Scientist: The target is a host attachment protein from an Anaerolineae bacterium, possibly just one domain of it: MKKEVGLWIDHRQAIIVTLNDGTESIERVEADFEKRGSNSSDVQTASESSLRIDLAEDKHERHTAEMVNHYYEAVATQLKDATELLIMGPGPAKSEFQKHLENHRFNGAILGVEAADNMSDAQIAAKVRQEFKQHVH

The starting binder is a nanobody: QVQLVESGGGLVQAGGSLRLSCAASGYGLILVVMGWYRQAPGKERELVAGIIAFDGSTYYADSVKGRFTISRDNAKNTVYLQMNSLKPEDTAVYYCAAKVYDGPFETYWGQGTQVTVSS

Backbone model:
């Protein structure tokens, strides 16, 4: 059975439109790059070397990359049964996510990776419907 | 690209207060580290205060501890520096700087805002 999915993605959120046998659903995955409980009274003191922005340590970059990977894993989980996937977005996340899927046993067909500006959920859904209509076999 | 826009500088009497703001703009950017540097005439630029985006950990130079407070509004991608009990030696151009992930990891600097503390 065909499960056609359109994905709009940036580094903050992913909007997932699924077309499945005449039905349409929209799911959202949001990135969370903040430590839980950061509002508490135990806010930590950082060292000067950790906060030298011109010399920022590789560990902060590596941690950020791990968080981006975790976000892409969460998005990929929502796509596990997709047979066809169209990826779009305004920035580099679309190409990064495509590469993530290729490295992580995605079983569907990636039909395209397209630039797309910010759009409402309704605009994204309409674009997804139109794109899969044009790819009818 | 990412742009850092500072505001809040100006002239103030010794003992007074100012609040600096630094807003980061750009699609879906991820802030890693943000901070405030300052440079007085004839001196090297120095780190005044900084904050790690993930856990909110902060740093303050010894010369400003207890007087300056850095904070972040994550919804606005904005960092603030509350400067209290200002002294003439705090007079400098204050720069916002950030390490950002926007595909590559990059460092950006604001244009600077003048803070002048008169006696």
């Amino acid at each position: 059975m065909k499960k056609e999915v359109g994905l709009w993605i940036d580094h903050r959120q992913a909007i997932i439109v699924t077309l499945n046998d005449g039905t349409e659903s929209i799911e959202r995955v949001e990135a969370d790059f903040e430590k839980r409980g950061s509002n508490s009274s135990d806010v930590q003191t950082a060292s000067e070397s950790s906060l030298r922005i011109d010399l920022a340590e590789d560990k902060h970059e590596r941690h950020t990359a791990e968080m981006v990977n975790h976000y892409y894993e969460a998005v990929a989980t929502q796509l596990k049964d997709a047979t066809e996937l169209l990826i779009m977005g305004p920035g580099p996340a679309k190409s990064e996510f495509q590469k993530h899927l290729e490295n992580h046993r995605f079983n569907g067909a990636i039909l395209g990776v397209e630039a797309a500006d910010n759009m409402s959920d309704a605009q994204i859904a309409a674009k997804v419907r139109q794109e899969f209509k044009q790819h009818v076999h | 690209q990412v742009q850092l826009v500072e505001s809040g500088g100006g002239l103030v009497q010794a003992g007074g207060s100012l609040r600096l703001s630094c807003a980061a703009s750009g699609y879906g950017l991820i802030l890693v580290v943000m901070g405030w540097y300052r440079q007085a005439p004839g001196k090297e630029r120095e780190l005044v205060a900084g904050i790690i985006a993930f856990d909110g950990s902060t740093y303050y130079a010894d010369s400003v501890k207890g007087r300056f407070t850095i904070s972040r509004d994550n919804a606005k991608n904005t960092v603030y520096l509350q400067m209290n009990s200002l002294k003439p030696e705090d007079t400098a151009v204050y720069y916002c700087a950030a390490k950002v992930y926007d595909g590559p990891f990059e460092t950006y600097w604001g244009q600077g805002t003048q803070v002048t503390v008169s006696s």

How does it sit?

Colleague: All its CDR loops take part. CDR1 lies by target H11 and R12, CDR2 runs along target Q44 and A46, and CDR3 reaches target E61 and E96. Binder side chains also gather around target L51 and I53. Numbering is sequential along each chain, with no antibody scheme. Every structure and binding effect here is a computed prediction, not a measurement.

Scientist: The first step is T107N in CDR3. The threonine rests on target I53 and hydrogen-bonds to its backbone.

Colleague: That is predicted to be harmless, with no clear gain, so the start remains the working design. Asparagine keeps both interactions, suggesting either small polar side chain can serve.

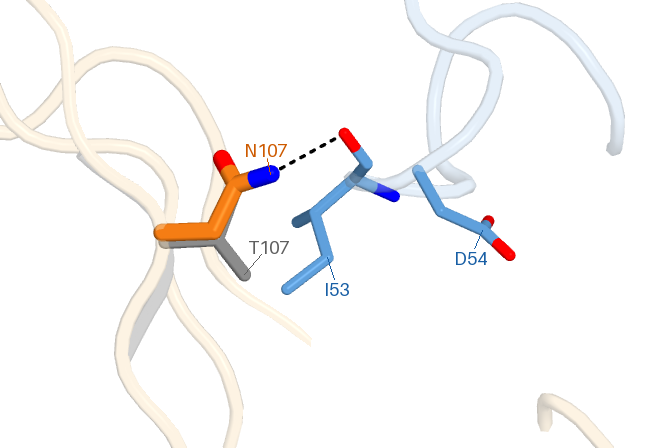
T107N beside target I53 and D54, with the old side chain gray, the new one orange and target residues blue. Only one of the repeated predictions is pictured each time, with dashes for its possible hydrogen bonds; the text counts only contacts that most of the models share.

Scientist: What about A97F+T107Y? Both original residues touch target I53.

Colleague: The pair ranks worse and is dropped. F97 finds no steady partner, Y107 only grazes target L55, and the backbone hydrogen bond disappears. The rings may be too bulky to fit around that isoleucine.

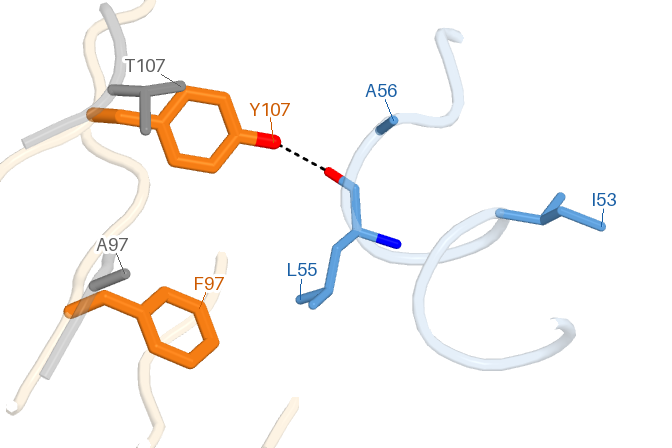
A97F+T107Y with target I53, L55 and A56.

Scientist: Next is F54Y+D102N. F54, in CDR2, contacts target F33, E34, K35, H63 and M67, while D102 brushes target P92.

Colleague: This ranks better and becomes the working design. Y54 keeps target H63 and M67 and trades the others for H60, which it leans on and hydrogen-bonds to. N102 stays peripheral. The added hydroxyl could help, as could removing a negative charge near target E96, but their effects aren't separated.

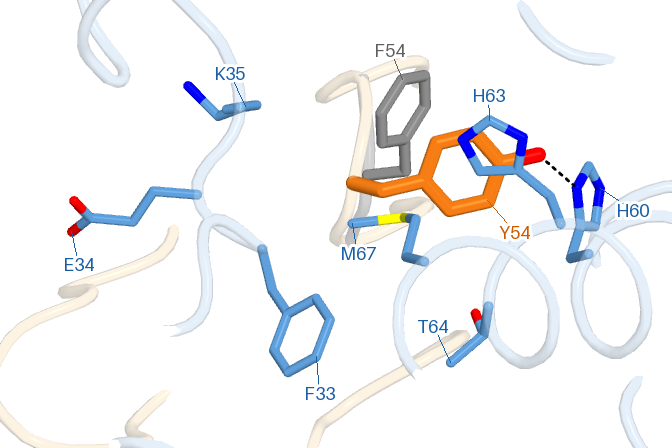
F54Y among target F33, K35, H60, H63 and M67.

Scientist: And S57L? The serine lies against target Q44 and A46.

Colleague: The ranking holds about level, so serine stays. Leucine touches only Q44, and its extra hydrophobic surface apparently finds no pocket.

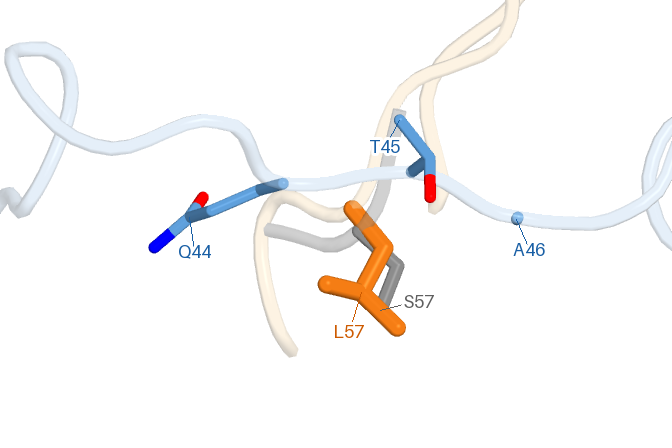
S57L next to target Q44, T45 and A46.

Scientist: Then Y54F+S57I, removing the tyrosine's hydroxyl near target H60 and replacing that same serine?

Colleague: It is predicted to be neutral and isn't kept. F54 regains its original contacts, and I57 spans target Q44, T45 and A46. Either the isoleucine compensates or the hydrogen bond to H60 matters little.

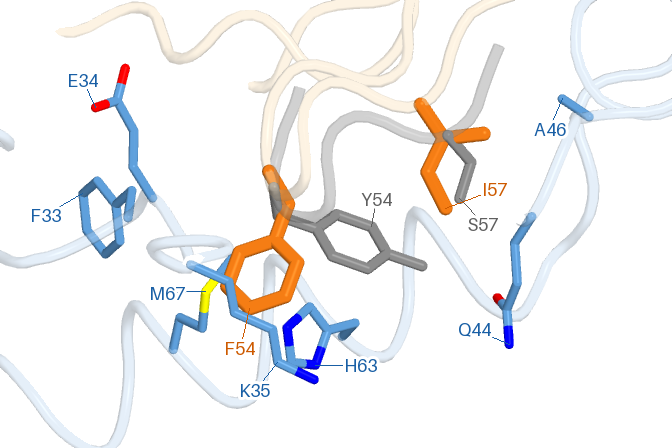
Y54F+S57I with target F33, K35, Q44, A46, H63 and M67.

Scientist: How does G28A fare in CDR1? The glycine's backbone hydrogen-bonds to target H11.

Colleague: It is predicted to be helpful and joins the working design. That bond goes, but alanine nestles against target D10 and R12. Its methyl group probably fills a small gap, and may also steady the loop, since glycine is so flexible.

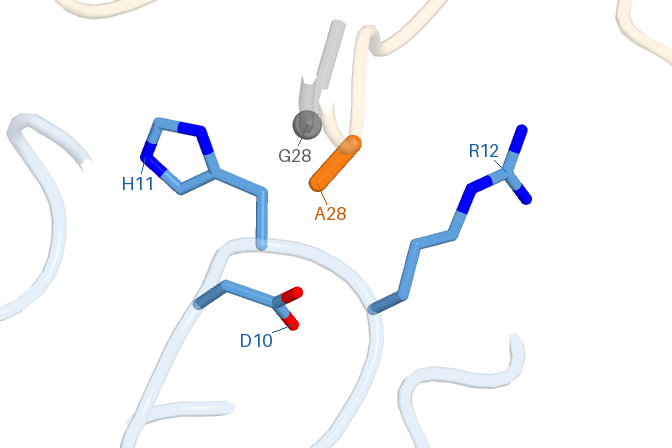
G28A beside target D10, H11 and R12.

Scientist: Now I52P+Y59F. Binder I52 touches target A46, L51 and H60, and Y59 lies on target E48 and L51.

Colleague: That ranks worse, so both revert. The binder shifts: P52 retains only target H60, while F59 moves to target I53, D54, L55 and H60. Framework Y37 loses its hydrogen bond to the target's I53 backbone. Proline may distort CDR2, though neither swap can be blamed alone.

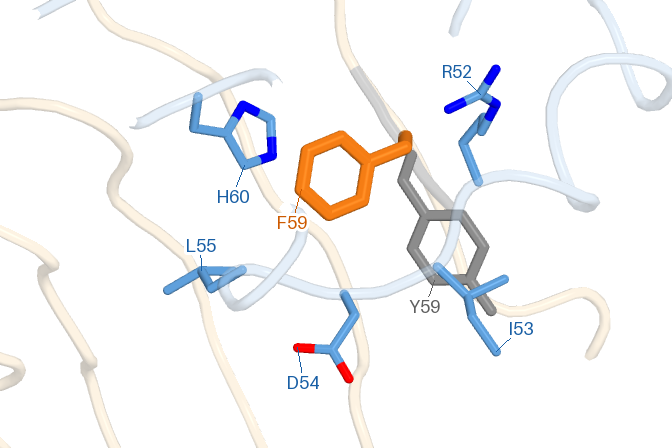
Y59F near target I53, D54, L55 and H60, with the old binder laid onto the new pose.

Scientist: What of Y27R+Y101L? Y27 hydrogen-bonds to target D10 and sits against P90 and N118. Y101 hydrogen-bonds to target E96 and touches H11 and V68.

Colleague: The result ranks far worse and is discarded. R27 forms a salt bridge with target D117, L101 settles on target T64 and V68, and the pose moves. Both tyrosine hydrogen bonds vanish, and the new charge pair seems a poor substitute for rings that also bond to acidic side chains.

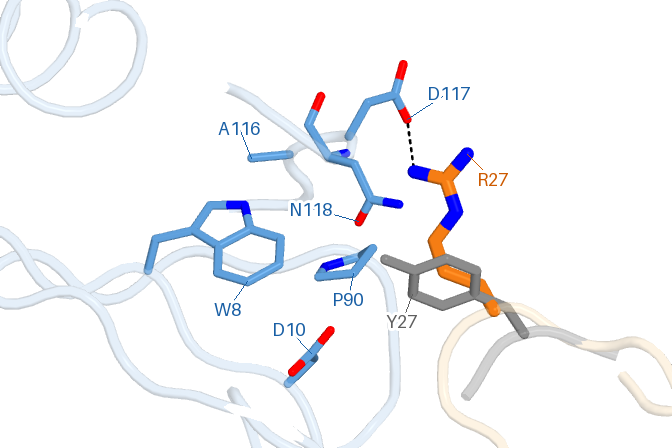
Y27R with target D10, P90, D117 and N118.

Scientist: And I52V alone, shortening the side chain that meets target A46, L51 and H60?

Colleague: It is predicted to be harmful, so isoleucine stays. Valine touches target I53 and H60 in a shifted pose, where binder V33 leaves target L51 and Y37 again loses its backbone bond. In this setting, the smaller side chain may let the interface slip.

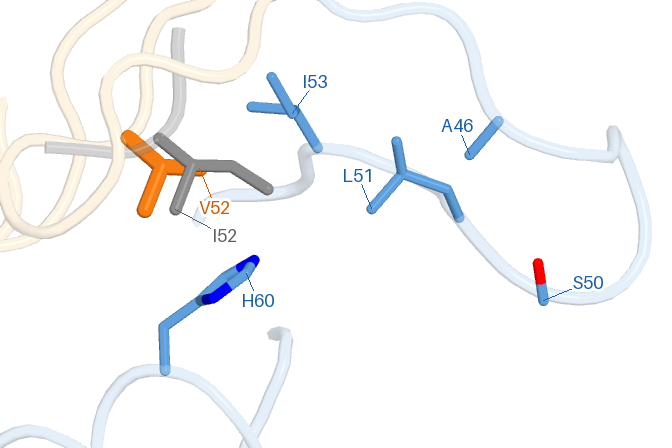
I52V among target A46, L51, I53 and H60.

Scientist: Y59H replaces the ring lying on target E48 and L51. What happens?

Colleague: The ranking barely moves, and the working design is unchanged. Histidine keeps L51 and gives up E48, suggesting that the leucine contact matters more.

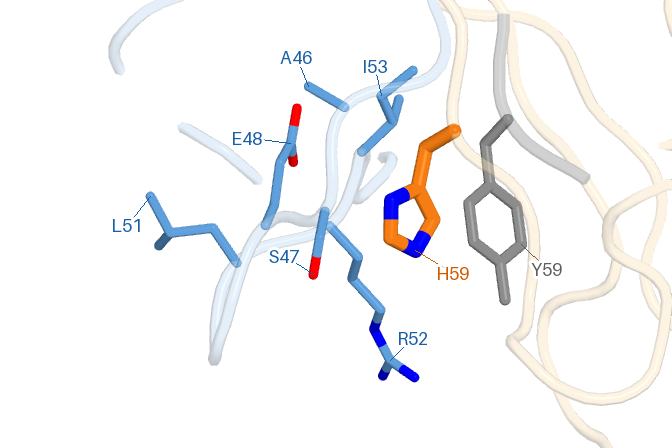
Y59H near target E48 and L51.

Scientist: How about K99I in CDR3? The lysine forms a salt bridge with target E61.

Colleague: That ranks worse, and lysine is retained. Isoleucine touches target I53 instead, but this hydrophobic contact probably can't repay leaving the glutamate without its charged partner.

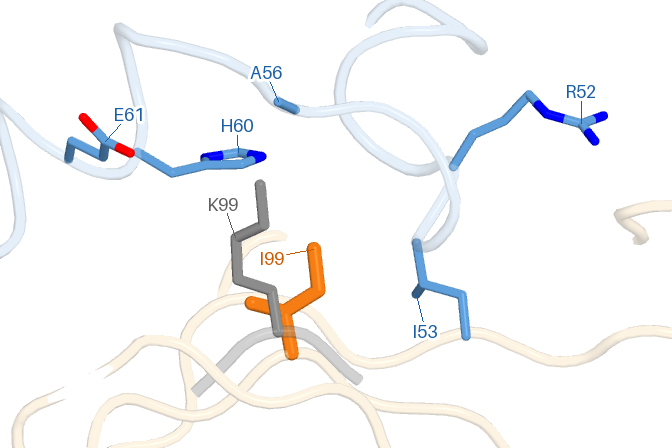
K99I with target I53, A56 and E61.

Scientist: Then V32L, where the valine sits against target H60 and T64?

Colleague: The swap is predicted to be harmful and is set aside. Leucine touches target H60 and E61 but leaves T64, and neighboring CDR1 contacts rearrange. A compact side chain seems to fit this helix surface better.

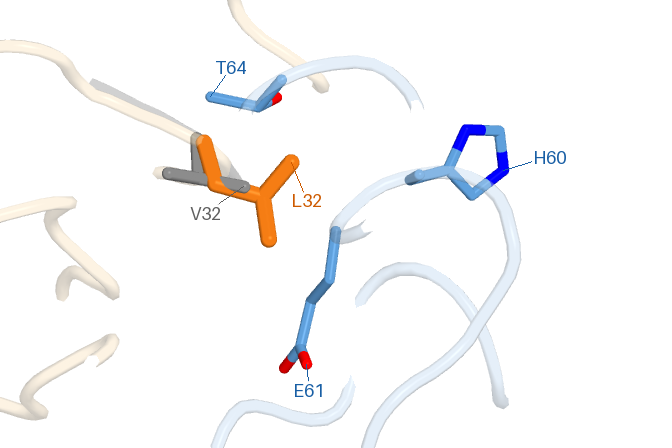
V32L against target H60, E61 and T64.

Scientist: Consider Y27L+G103I. The tyrosine engages target D10, P90 and N118, while the glycine skims target H11, P92 and E96.

Colleague: Together they rank worse, so neither stays. L27 has no stable contact, I103 presses on target E96, and the binder shifts. Lost tyrosine contacts or crowding at position 103 could be responsible.

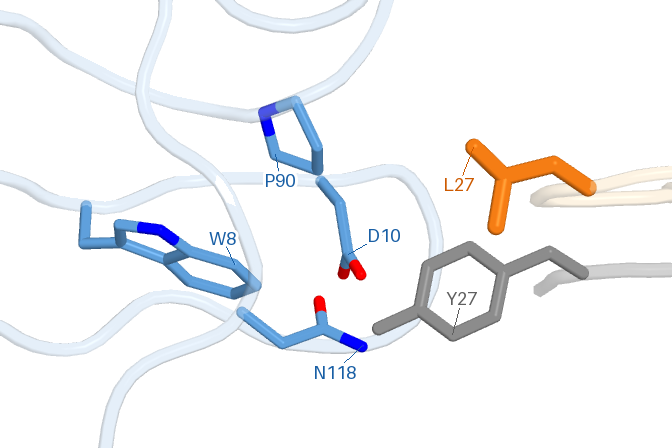
Y27L with target D10, P90 and N118.

Scientist: And Y27L+F105Y? Besides replacing that tyrosine, it changes the phenylalanine resting on target E61 and T64.

Colleague: This also ranks worse and is dropped. Y105 keeps those contacts and adds a hydrogen bond to the target's E61 backbone, whereas L27 reaches only target P90. Losing Y27 is the likelier cause, though it is never changed alone.

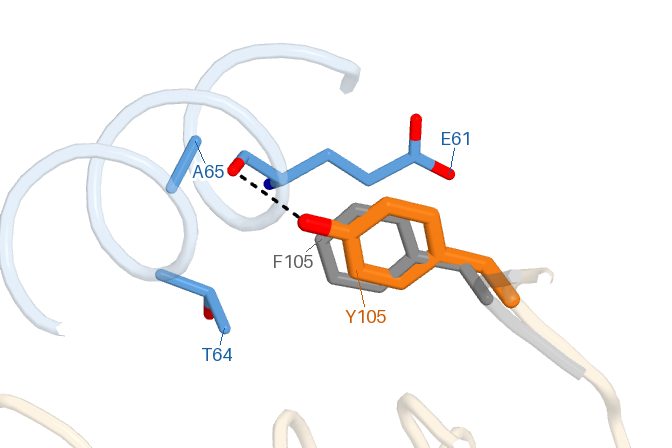
F105Y beside target E61, T64 and A65.

Scientist: What about D55S+T58L? D55 grazes target Q44, and T58 makes backbone hydrogen bonds with target Q44 and A46.

Colleague: They are predicted to make little difference and aren't carried forward. S55 brushes target K35, while L58 touches target V43 and keeps the Q44 bond but not the A46 one. Backbone pairing may explain the tolerance, since it depends less on side-chain identity.

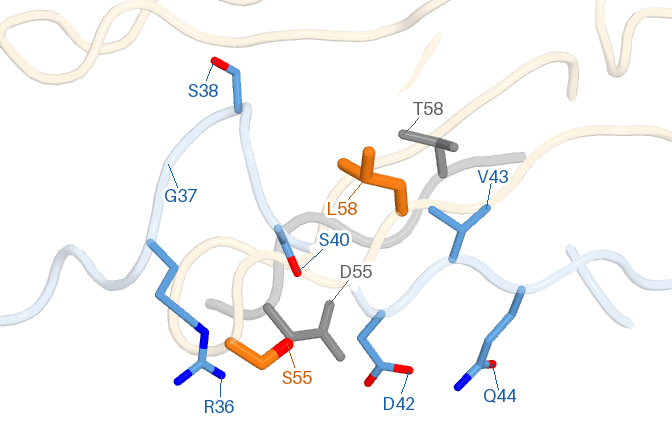
D55S+T58L near target V43 and Q44.

Scientist: Now I52V+T107N. The isoleucine still contacts target A46, L51 and H60, and the threonine touches target I53.

Colleague: The combination ranks better and becomes the working design. V52 holds target L51 and H60 with the pose preserved, and N107 adds a hydrogen bond to the target's I53 backbone. Valine alone ranks worse, and asparagine alone is neutral in the starting design, so the effect seems to depend on context. Perhaps asparagine secures the pose enough for valine to fit.

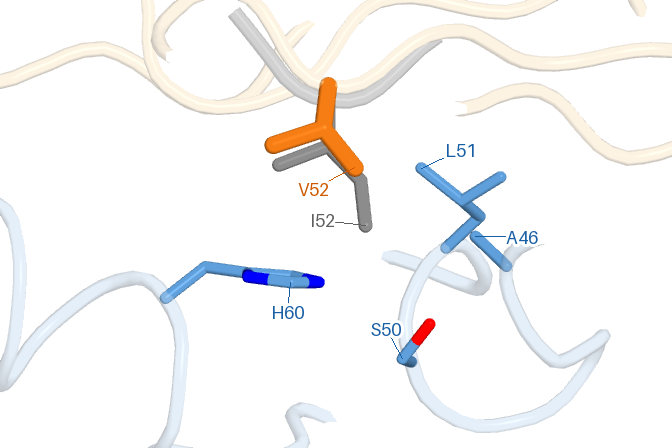
I52V with target A46, L51 and H60.

Scientist: Which design is best overall?

Colleague: That last one, carrying G28A+I52V+F54Y+D102N+T107N. It ranks far better than the start, and its interface is predicted with confidence: QVQLVESGGGLVQAGGSLRLSCAASGYALILVVMGWYRQAPGKERELVAGIVAYDGSTYYADSVKGRFTISRDNAKNTVYLQMNSLKPEDTAVYYCAAKVYNGPFENYWGQGTQVTVSS

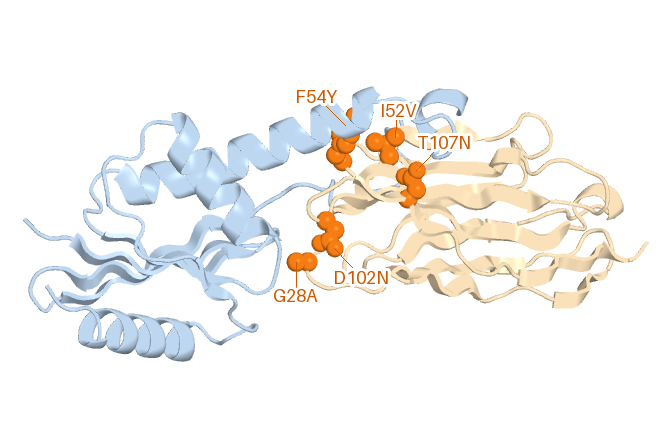
The final complex, with the target pale blue, the binder pale orange and side chains that differ from the start as orange spheres.

Scientist: So what does this target want from a binder?

Colleague: The predictions favor compact hydrophobic side chains around target L51, I53, H60 and T64: valines at binder 32 and 33, alanine at 97, and isoleucine at 52, or valine when paired with N107. Binder Y37 and N107 supply hydrogen bonds to the target's I53 backbone.

The target's acidic residues appear to want polar partners: Y27 for target D10, K99 for target E61 and Y101 for target E96. Alanine is favored over glycine at binder 28. An aromatic ring at 54 suits target H63 and M67, and F105 covers target E61 and T64. Binder positions 55, 57, 58 and 59 look more forgiving.

The predictions argue against large rings at 97 and 107 together, leucine at 32, and giving up the lysine at 99. Replacing Y27 or Y101, or putting proline at 52, also looks risky, although that evidence comes only from paired swaps.